Biochemist: A phenylalanine lies among glutamates and lysines on the helical face of our target, a fungal histidine phosphotransfer protein.

The target sequence is: MDDEDDHEFSHSIVLDYFKQAETTFEDMDIALEAKNLRELSRLGHFLKGSSAAIGLRKVKATCEKIQNIGNCKDGENVLTVKDALSRIIPLLPQVKAEYFEAEEYLKTFYEEQEGR

The starting nanobody, numbered sequentially rather than by an antibody scheme, is: QVQLVESGGGSVQAGGSLRLSCVASGDISSVRTLGWFRQAPGKEREGVAALRRRARITYYADSVKGRFTVSLDNAKNTVYLQMNSLKPEDTALYYCAAADDLLTRYDNLKDYDYWGQGTQVTVSA

Modelled complex:
């Protein structure tokens, strides 16, 4: 995957992604507090897709884990609800940290464009 | 308009803890980022920690990572800075700041629209 592909996306598409990610993380926090694994899986799947489209490999990979664990699956193993929830708890701050790095990188890129 | 009022500053020995509070009021529905900055005597104001209000994404300066925790109570419109393992170099006037723009750089003073008056933190050796 070539880093230059990330530079070809329009600013408006990336801004829409930032807004979508903000809402998705808020909804993930709500779903985790409510112990709603189904909703966590749906939100993980949703953000995985948009992160893949932007080329954010780390965010995509962690969202995929959230999706699968929220479906109570780890490969071919079936997880209890308790185990699935305990595994998602550390993944939320992880995916948010990965997203932060990507957001800062993309903001820097577009700041240079707008400075002209 | 957004108003920010800090509290919780004081004097503490090295290794001690303090918890700062910042109460936000006014037209706060548009606020996207809440940040903590500090200014030590003779130095420029620097970013310490920040929190994206809705996503709860956090930022920490390298000098405070693992020691400071930023958090938010939406019901009280209050952002907190829990400061543990305090060092004399943490001595500073601590400011709360808020920004409306999603594109705010977390540690960039110029991106923040609203500022509190500051609360003094003094850490003795």
């Amino acid at each position: 995957m070539d880093d230059e592909d990330d530079h070809e996306f329009s600013h408006s598409i990336v801004l829409d992604y930032f807004k979508q990610a903000e809402t998705t993380f808020e909804d993930m926090d709500i779903a985790l507090e409510a112990k709603n694994l189904r909703e966590l899986s749906r939100l993980g799947h949703f953000l995985k897709g948009s992160s893949a489209a932007i080329g954010l490999r780390k965010v995509k990979a962690t969202c995929e884990k959230i999706q699968n664990i929220g479906n109570c699956k780890d490969g071919e193993n079936v997880l209890t609800v308790k185990d699935a929830l305990s595994r998602i708890i550390p993944l939320l701050p992880q995916v948010k940290a990965e997203y932060f790095e990507a957001e800062e990188y993309l903001k820097t890129f577009y700041e240079e464009q707008e400075g002209r | 308009q957004v108003q920010l009022v800090e509290s919780g500053g004081g004097s503490v020995q090295a290794g001690g803890s303090l918890r700062l509070s910042c109460v936000a009021s006014g037209d706060i529905s548009s606020v996207r980022t809440l940040g903590w900055f500090r200014q030590a005597p003779g130095k420029e104001r620097e970013g310490v920690a920040a929190l994206r209000r809705r996503a709860r994404i956090t930022y920490y300066a390298d000098s405070v990572k693992g020691r400071f925790t930023v958090s938010l109570d939406n019901a009280k419109n209050t952002v907190y800075l829990q400061m543990n393992s305090l060092k004399p170099e943490d001595t500073a006037l601590y400011y709360c700041a808020a920004a409306d723009d999603l594109l705010t750089r977390y540690d960039n003073l110029k991106d923040y629209d609203y500022w509190g008056q500051g609360t003094q933190v003094t850490v003795s050796a």

How do they meet?

Structural biologist: That phenylalanine, target F100, touches both CDR2 and CDR3 of the binder, while R32 in CDR1 forms a salt bridge with target E22. All structures and effects here come from computation, not from experiment.

Biochemist: With that design as the baseline, what does R54->K + Y59->L do in CDR2?

Structural biologist: Binder R54 lies against target E22 and forms a salt bridge with E26, and binder Y59 touches target F100. The pair gives a poorer predicted binder, with no reliable pose. Lysine keeps the charge, so arginine's shape or the aromatic ring may matter.

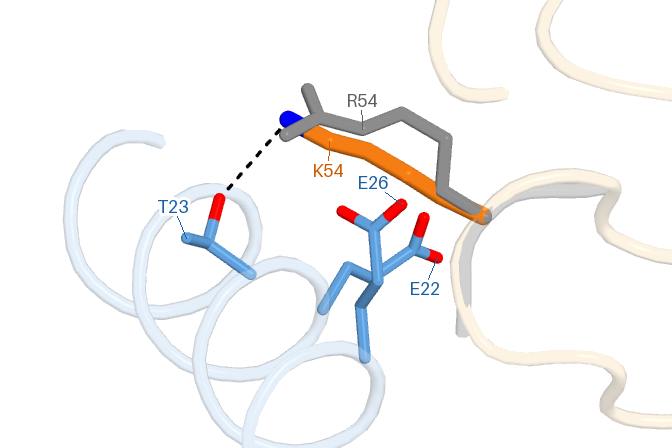
R54->K beside target E22, T23 and E26, with the old side chain gray, the new one orange and target residues blue. Throughout, dashed lines are the polar contacts of just the one model drawn; a bond that most other predictions lack is treated as absent in the text.

Biochemist: And R54->S alone, at that same contact with target E22 and E26?

Structural biologist: Predicted affinity decreases sharply. The binder cannot be placed with confidence, but serine is probably too short to lie along those glutamates, and it has no charge to offer them.

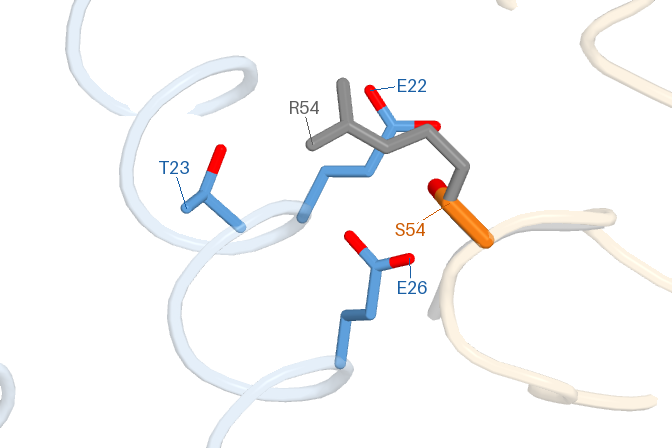
R54->S laid onto the baseline pose, near target E22, T23 and E26.

Biochemist: What about R52->I + Y106->Q?

Structural biologist: Both original residues engage target E103, R52 from CDR2 by a salt bridge and Y106 from CDR3 by a hydrogen bond. The tyrosine also rests on target F100. The predicted effect is strongly negative, and the pose is uncertain. Leaving that glutamate without partners could be costly, though either change might dominate.

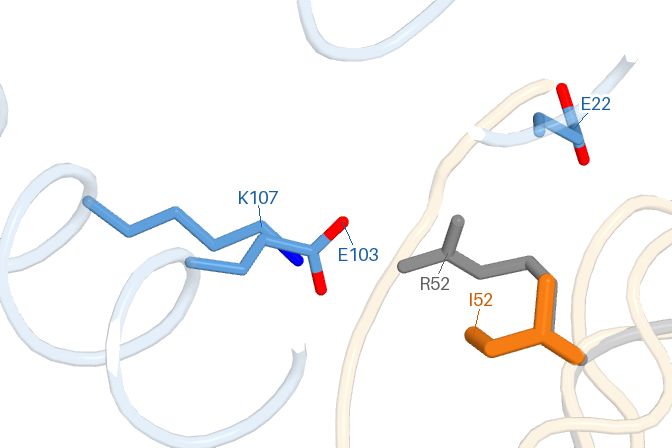
R52->I overlaid on the baseline pose, with target E22, E103 and K107.

Biochemist: How does R105->S + Y106->V fare?

Structural biologist: In CDR3, R105 makes salt bridges to target E104 and E111, leans on K107 and hydrogen-bonds to T108. Replacing it along with the neighboring tyrosine is predicted to be very damaging. No dependable pose emerges. I suspect the lost charge pairing, but this design cannot separate the changes.

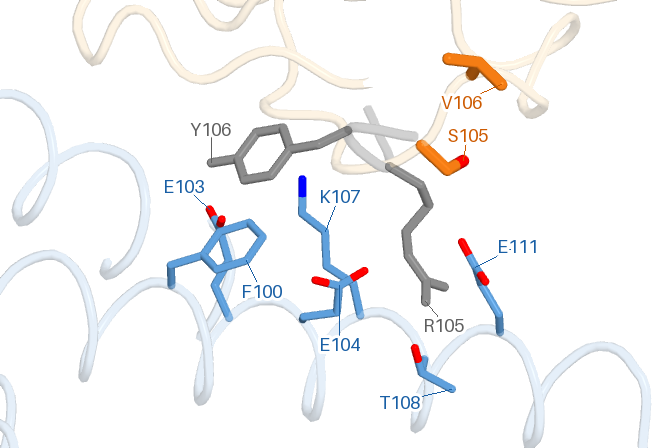
R105->S + Y106->V among target F100, E103, E104, K107, T108 and E111.

Biochemist: What happens with L103->P?

Structural biologist: This CDR3 leucine sits against target L15 and F18. The design is a far poorer predicted binder, without a settled pose. Proline likely covers less of that hydrophobic patch and may also distort the loop.

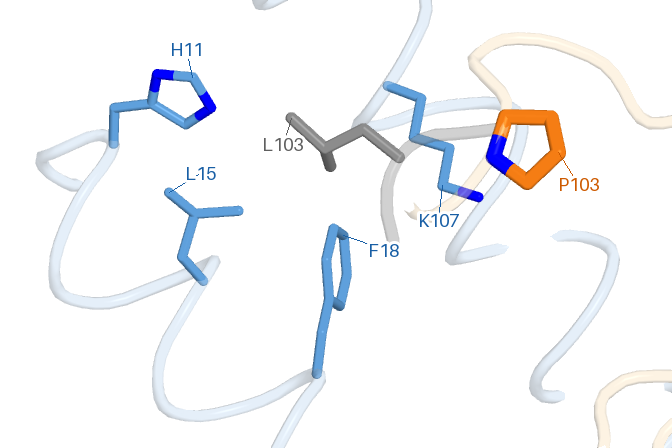
L103->P placed on the baseline pose, near target H11, L15, F18 and K107.

Biochemist: And A55->D + Y106->K?

Structural biologist: A55 in CDR2 nestles against target E22 and F25, its backbone hydrogen-bonded to K96, while binder Y106 meets target F100 and E103. Predicted affinity decreases greatly, and the new contacts are unclear. Aspartate may repel target E22, and lysine may suit the phenylalanine poorly.

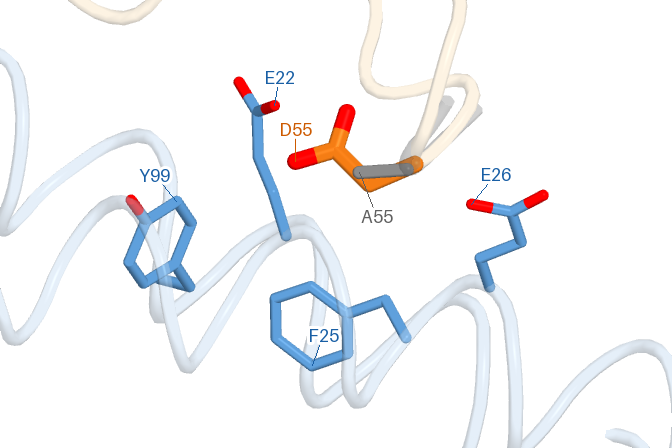
A55->D with target E22, F25, E26 and Y99.

Biochemist: What if R54->L puts a hydrophobic side chain where arginine meets target E22 and E26?

Structural biologist: The predicted effect is negative, though less so than with serine. There is no trustworthy pose, but leucine might preserve some of arginine's packing while giving up the salt bridge.

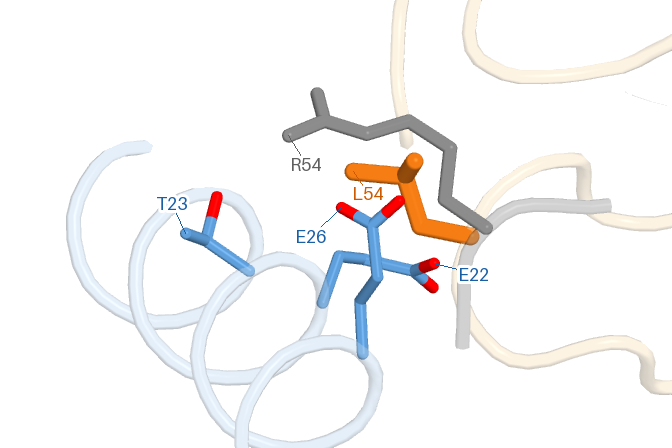
R54->L next to target E22, T23 and E26.

Biochemist: And R54->P, facing the same glutamates?

Structural biologist: That is predicted to be severely damaging, with the binder's placement unresolved. Proline lacks both reach and charge, and its ring could strain the CDR2 backbone.

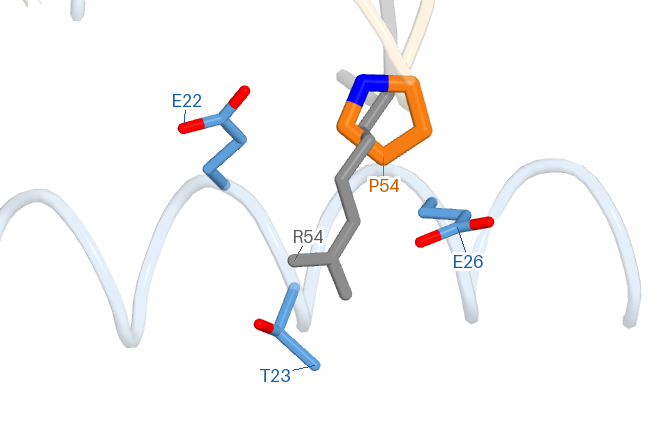
R54->P alongside target E22, T23 and E26.

Biochemist: What does Y59->F do to the binder's contact with target F100?

Structural biologist: It is predicted to be tolerated, with no real gain, so the baseline stays. The new ring still touches target F100, suggesting that the hydroxyl is dispensable. Elsewhere, binder I57 loses contact with target F25, and binder R105 with target K107, at no evident cost.

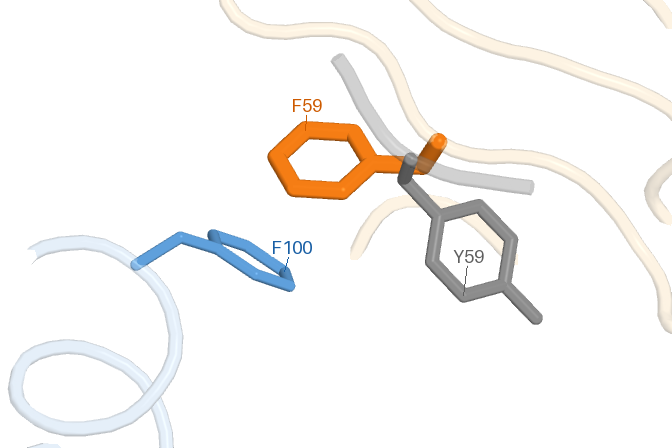
Y59->F beside target F100.

Biochemist: How about R52->I + Y106->F?

Structural biologist: These are again the partners of target E103, with the tyrosine also on F100. The result is a much poorer predicted binder whose pose is in doubt. Keeping an aromatic ring is evidently not enough. Both designs containing R52->I suffer, which points toward its salt bridge without isolating it.

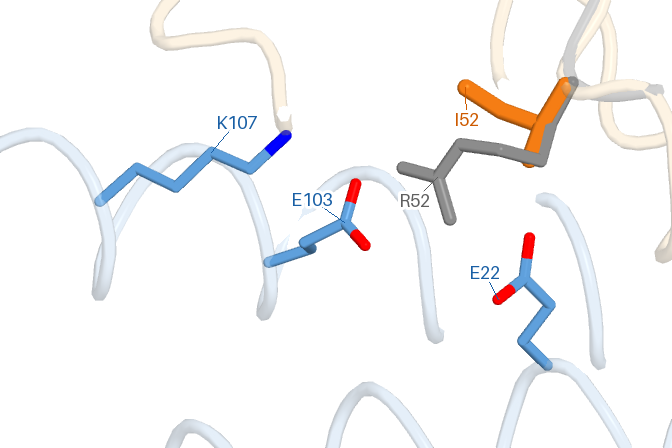
R52->I superimposed on the baseline pose, with target E22, E103 and K107.

Biochemist: What comes of T104->G + N108->R in CDR3?

Structural biologist: Binder T104 hydrogen-bonds through its backbone to target K107, and binder N108 has no consistent contact. Predicted affinity increases, and this becomes the baseline. Glycine keeps the backbone bond, the new arginine forms a salt bridge with target E111, and binder L102 gains contact with target E22. The added charge pair is a plausible cause, although glycine may also help the loop settle.

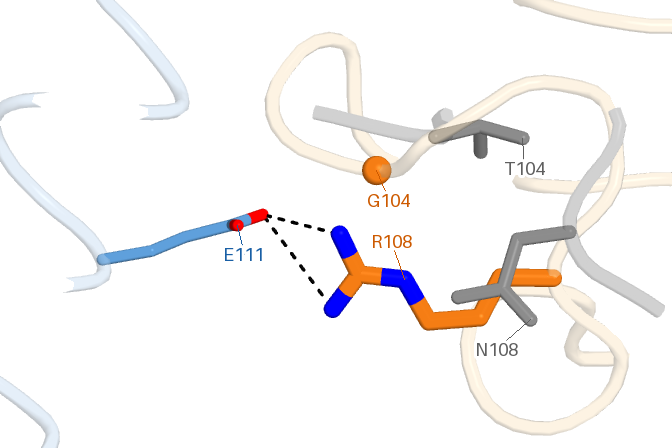
T104->G + N108->R with target E111.

Biochemist: And D100->T?

Structural biologist: This CDR3 aspartate makes no lasting contact with the target. The change is predicted to be advantageous and joins the baseline. Threonine makes none either, so contacts do not explain the gain. Removing a negative charge might help against an acidic surface.

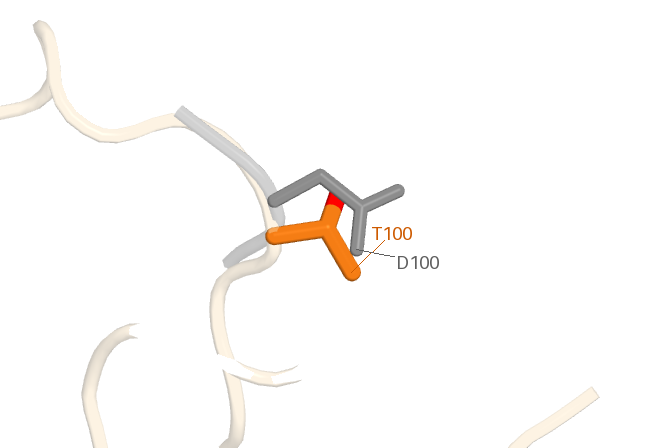
D100->T, with no target residue close enough to draw.

Biochemist: What about R54->E + G104->H?

Structural biologist: Binder R54 pairs with target E26, and the backbone of binder G104 bonds to target K107. The predicted effect is heavily negative, leaving no credible pose. A glutamate facing target E22 and E26 should be repelled, which fits the earlier changes there, but histidine may contribute too.

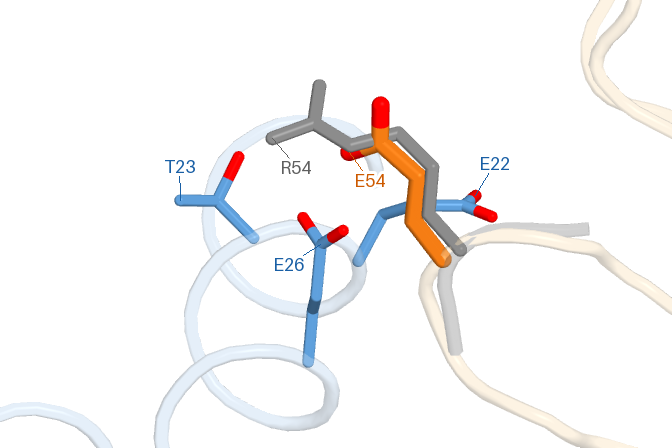
R54->E laid over the baseline pose, near target E22, T23 and E26.

Biochemist: What does Y106->V do alone, where the tyrosine touches target F100 and hydrogen-bonds to E103?

Structural biologist: It gives a better predicted binder and is carried forward. Valine keeps the contact with target F100 and drops the hydrogen bond, so compact hydrophobic packing seems sufficient. That casts suspicion on R105->S in the earlier pair, although the baseline has changed since then.

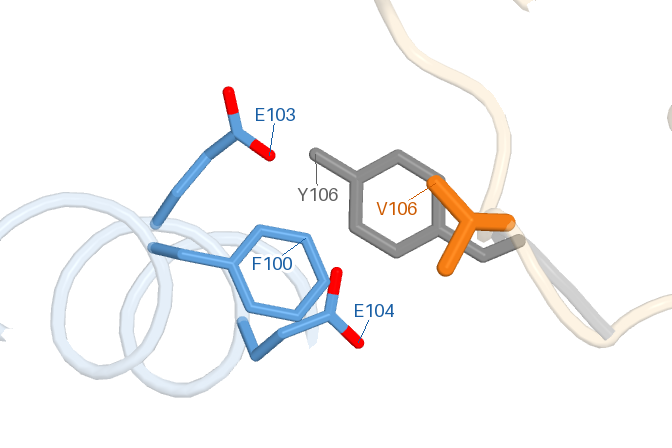
Y106->V near target F100, E103 and E104.

Biochemist: And R56->Y + I57->Q in CDR2?

Structural biologist: Binder R56 only grazes target D29 and K96, whereas binder I57 fits among target F25, K96, Y99 and F100. Predicted affinity decreases steeply. Tyrosine finds no stable partner, and glutamine retains only target F100. Binder R52 gains contact with that ring, but binder A55 loses its packing against target E22, as does binder R105 against target K107 and T108. A polar amide in a largely hydrophobic niche is the likelier culprit.

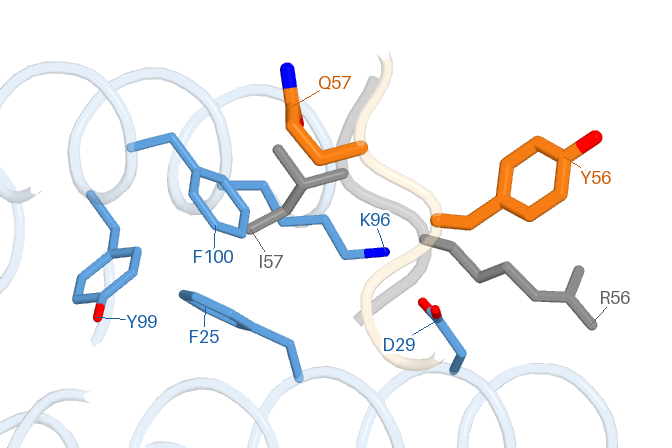
R56->Y + I57->Q among target F25, D29, K96, Y99 and F100.

Biochemist: How does L102->G + L103->F turn out?

Structural biologist: Binder L102 covers target F18 and K19 and makes a backbone hydrogen bond to K107, while binder L103 covers target L15 and F18. The pair is predicted to be highly damaging, and no clear pose results. Glycine removes a hydrophobic side chain and phenylalanine may be too bulky, so either could spoil the fit of CDR3.

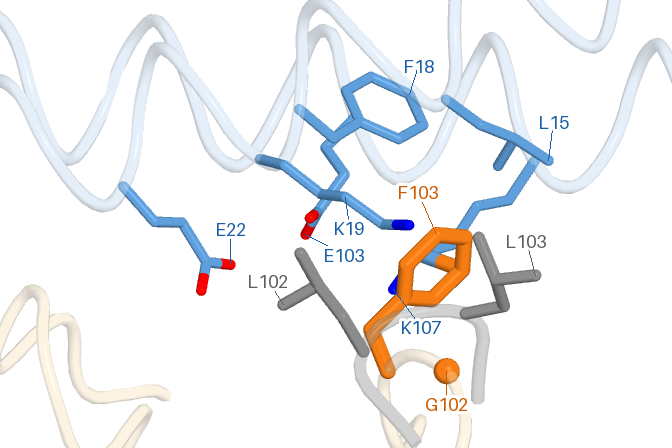
L102->G + L103->F with target L15, F18, K19 and K107.

Biochemist: What about R105->K?

Structural biologist: In the baseline, this arginine bridges to target E104 and E111, lies against K107 and T108, and hydrogen-bonds to the latter. The predicted effect is about neutral, so arginine stays. Lysine keeps the contacts with target T108 but loses the salt bridges, and binder D107 comes near the like-charged target E104. Those bridges seem dispensable here, perhaps because the positive charge remains and binder R108 also serves target E111.

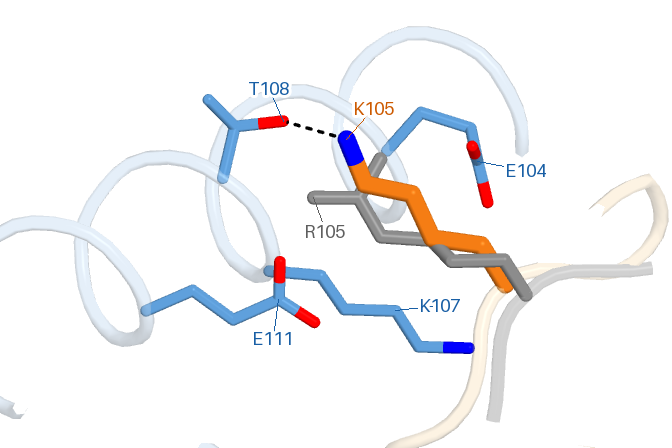
R105->K beside target E104, K107, T108 and E111.

Biochemist: Which design is best overall?

Structural biologist: The one carrying D100->T + T104->G + Y106->V + N108->R, all in CDR3. It is a far better predicted binder than the start, with a confidently modelled interface.

Its sequence is: QVQLVESGGGSVQAGGSLRLSCVASGDISSVRTLGWFRQAPGKEREGVAALRRRARITYYADSVKGRFTVSLDNAKNTVYLQMNSLKPEDTALYYCAAATDLLGRVDRLKDYDYWGQGTQVTVSA

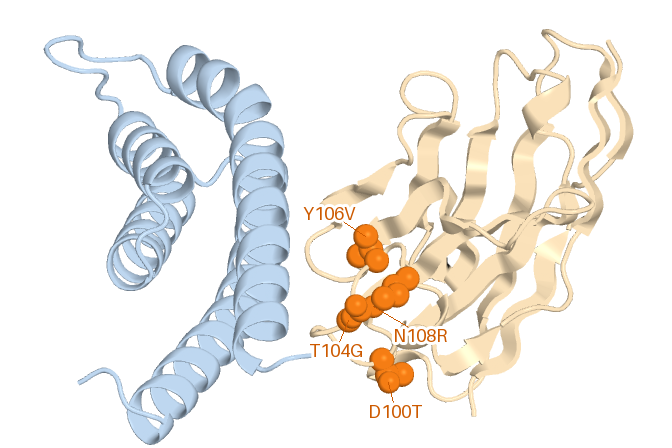
The whole final complex, with the target pale blue, the binder pale orange and side chains that differ from the start as orange spheres.

Biochemist: So what does this target want from a binder?

Structural biologist: The predictions favor hydrophobic packing surrounded by positive charge. Binder L102 and L103 cover the patch around target F18, and binder I57 fills the niche by target F25, Y99 and F100, with the small binder A55 nearby. Against target F100, they favor a compact valine at binder position 106 and accept either tyrosine or phenylalanine at 59.

Around that core, binder R32, R52 and R54 pair with target E22, E103 and E26 respectively, and binder R105 and R108 meet the acidic stretch at target E104 and E111. The case for arginine is clearest at binder position 54, while 105 also accepts lysine and 32 is untested. The favored binder also has threonine in place of aspartate at 100, and glycine at 104 together with arginine at 108.

The predictions argue against replacing binder R54 or putting proline at 103. Less directly, since the evidence comes from paired changes, they also discourage removing binder R52, placing an acid at 55, making 57 polar, reshaping the leucine pair or putting a short, neutral side chain at 105.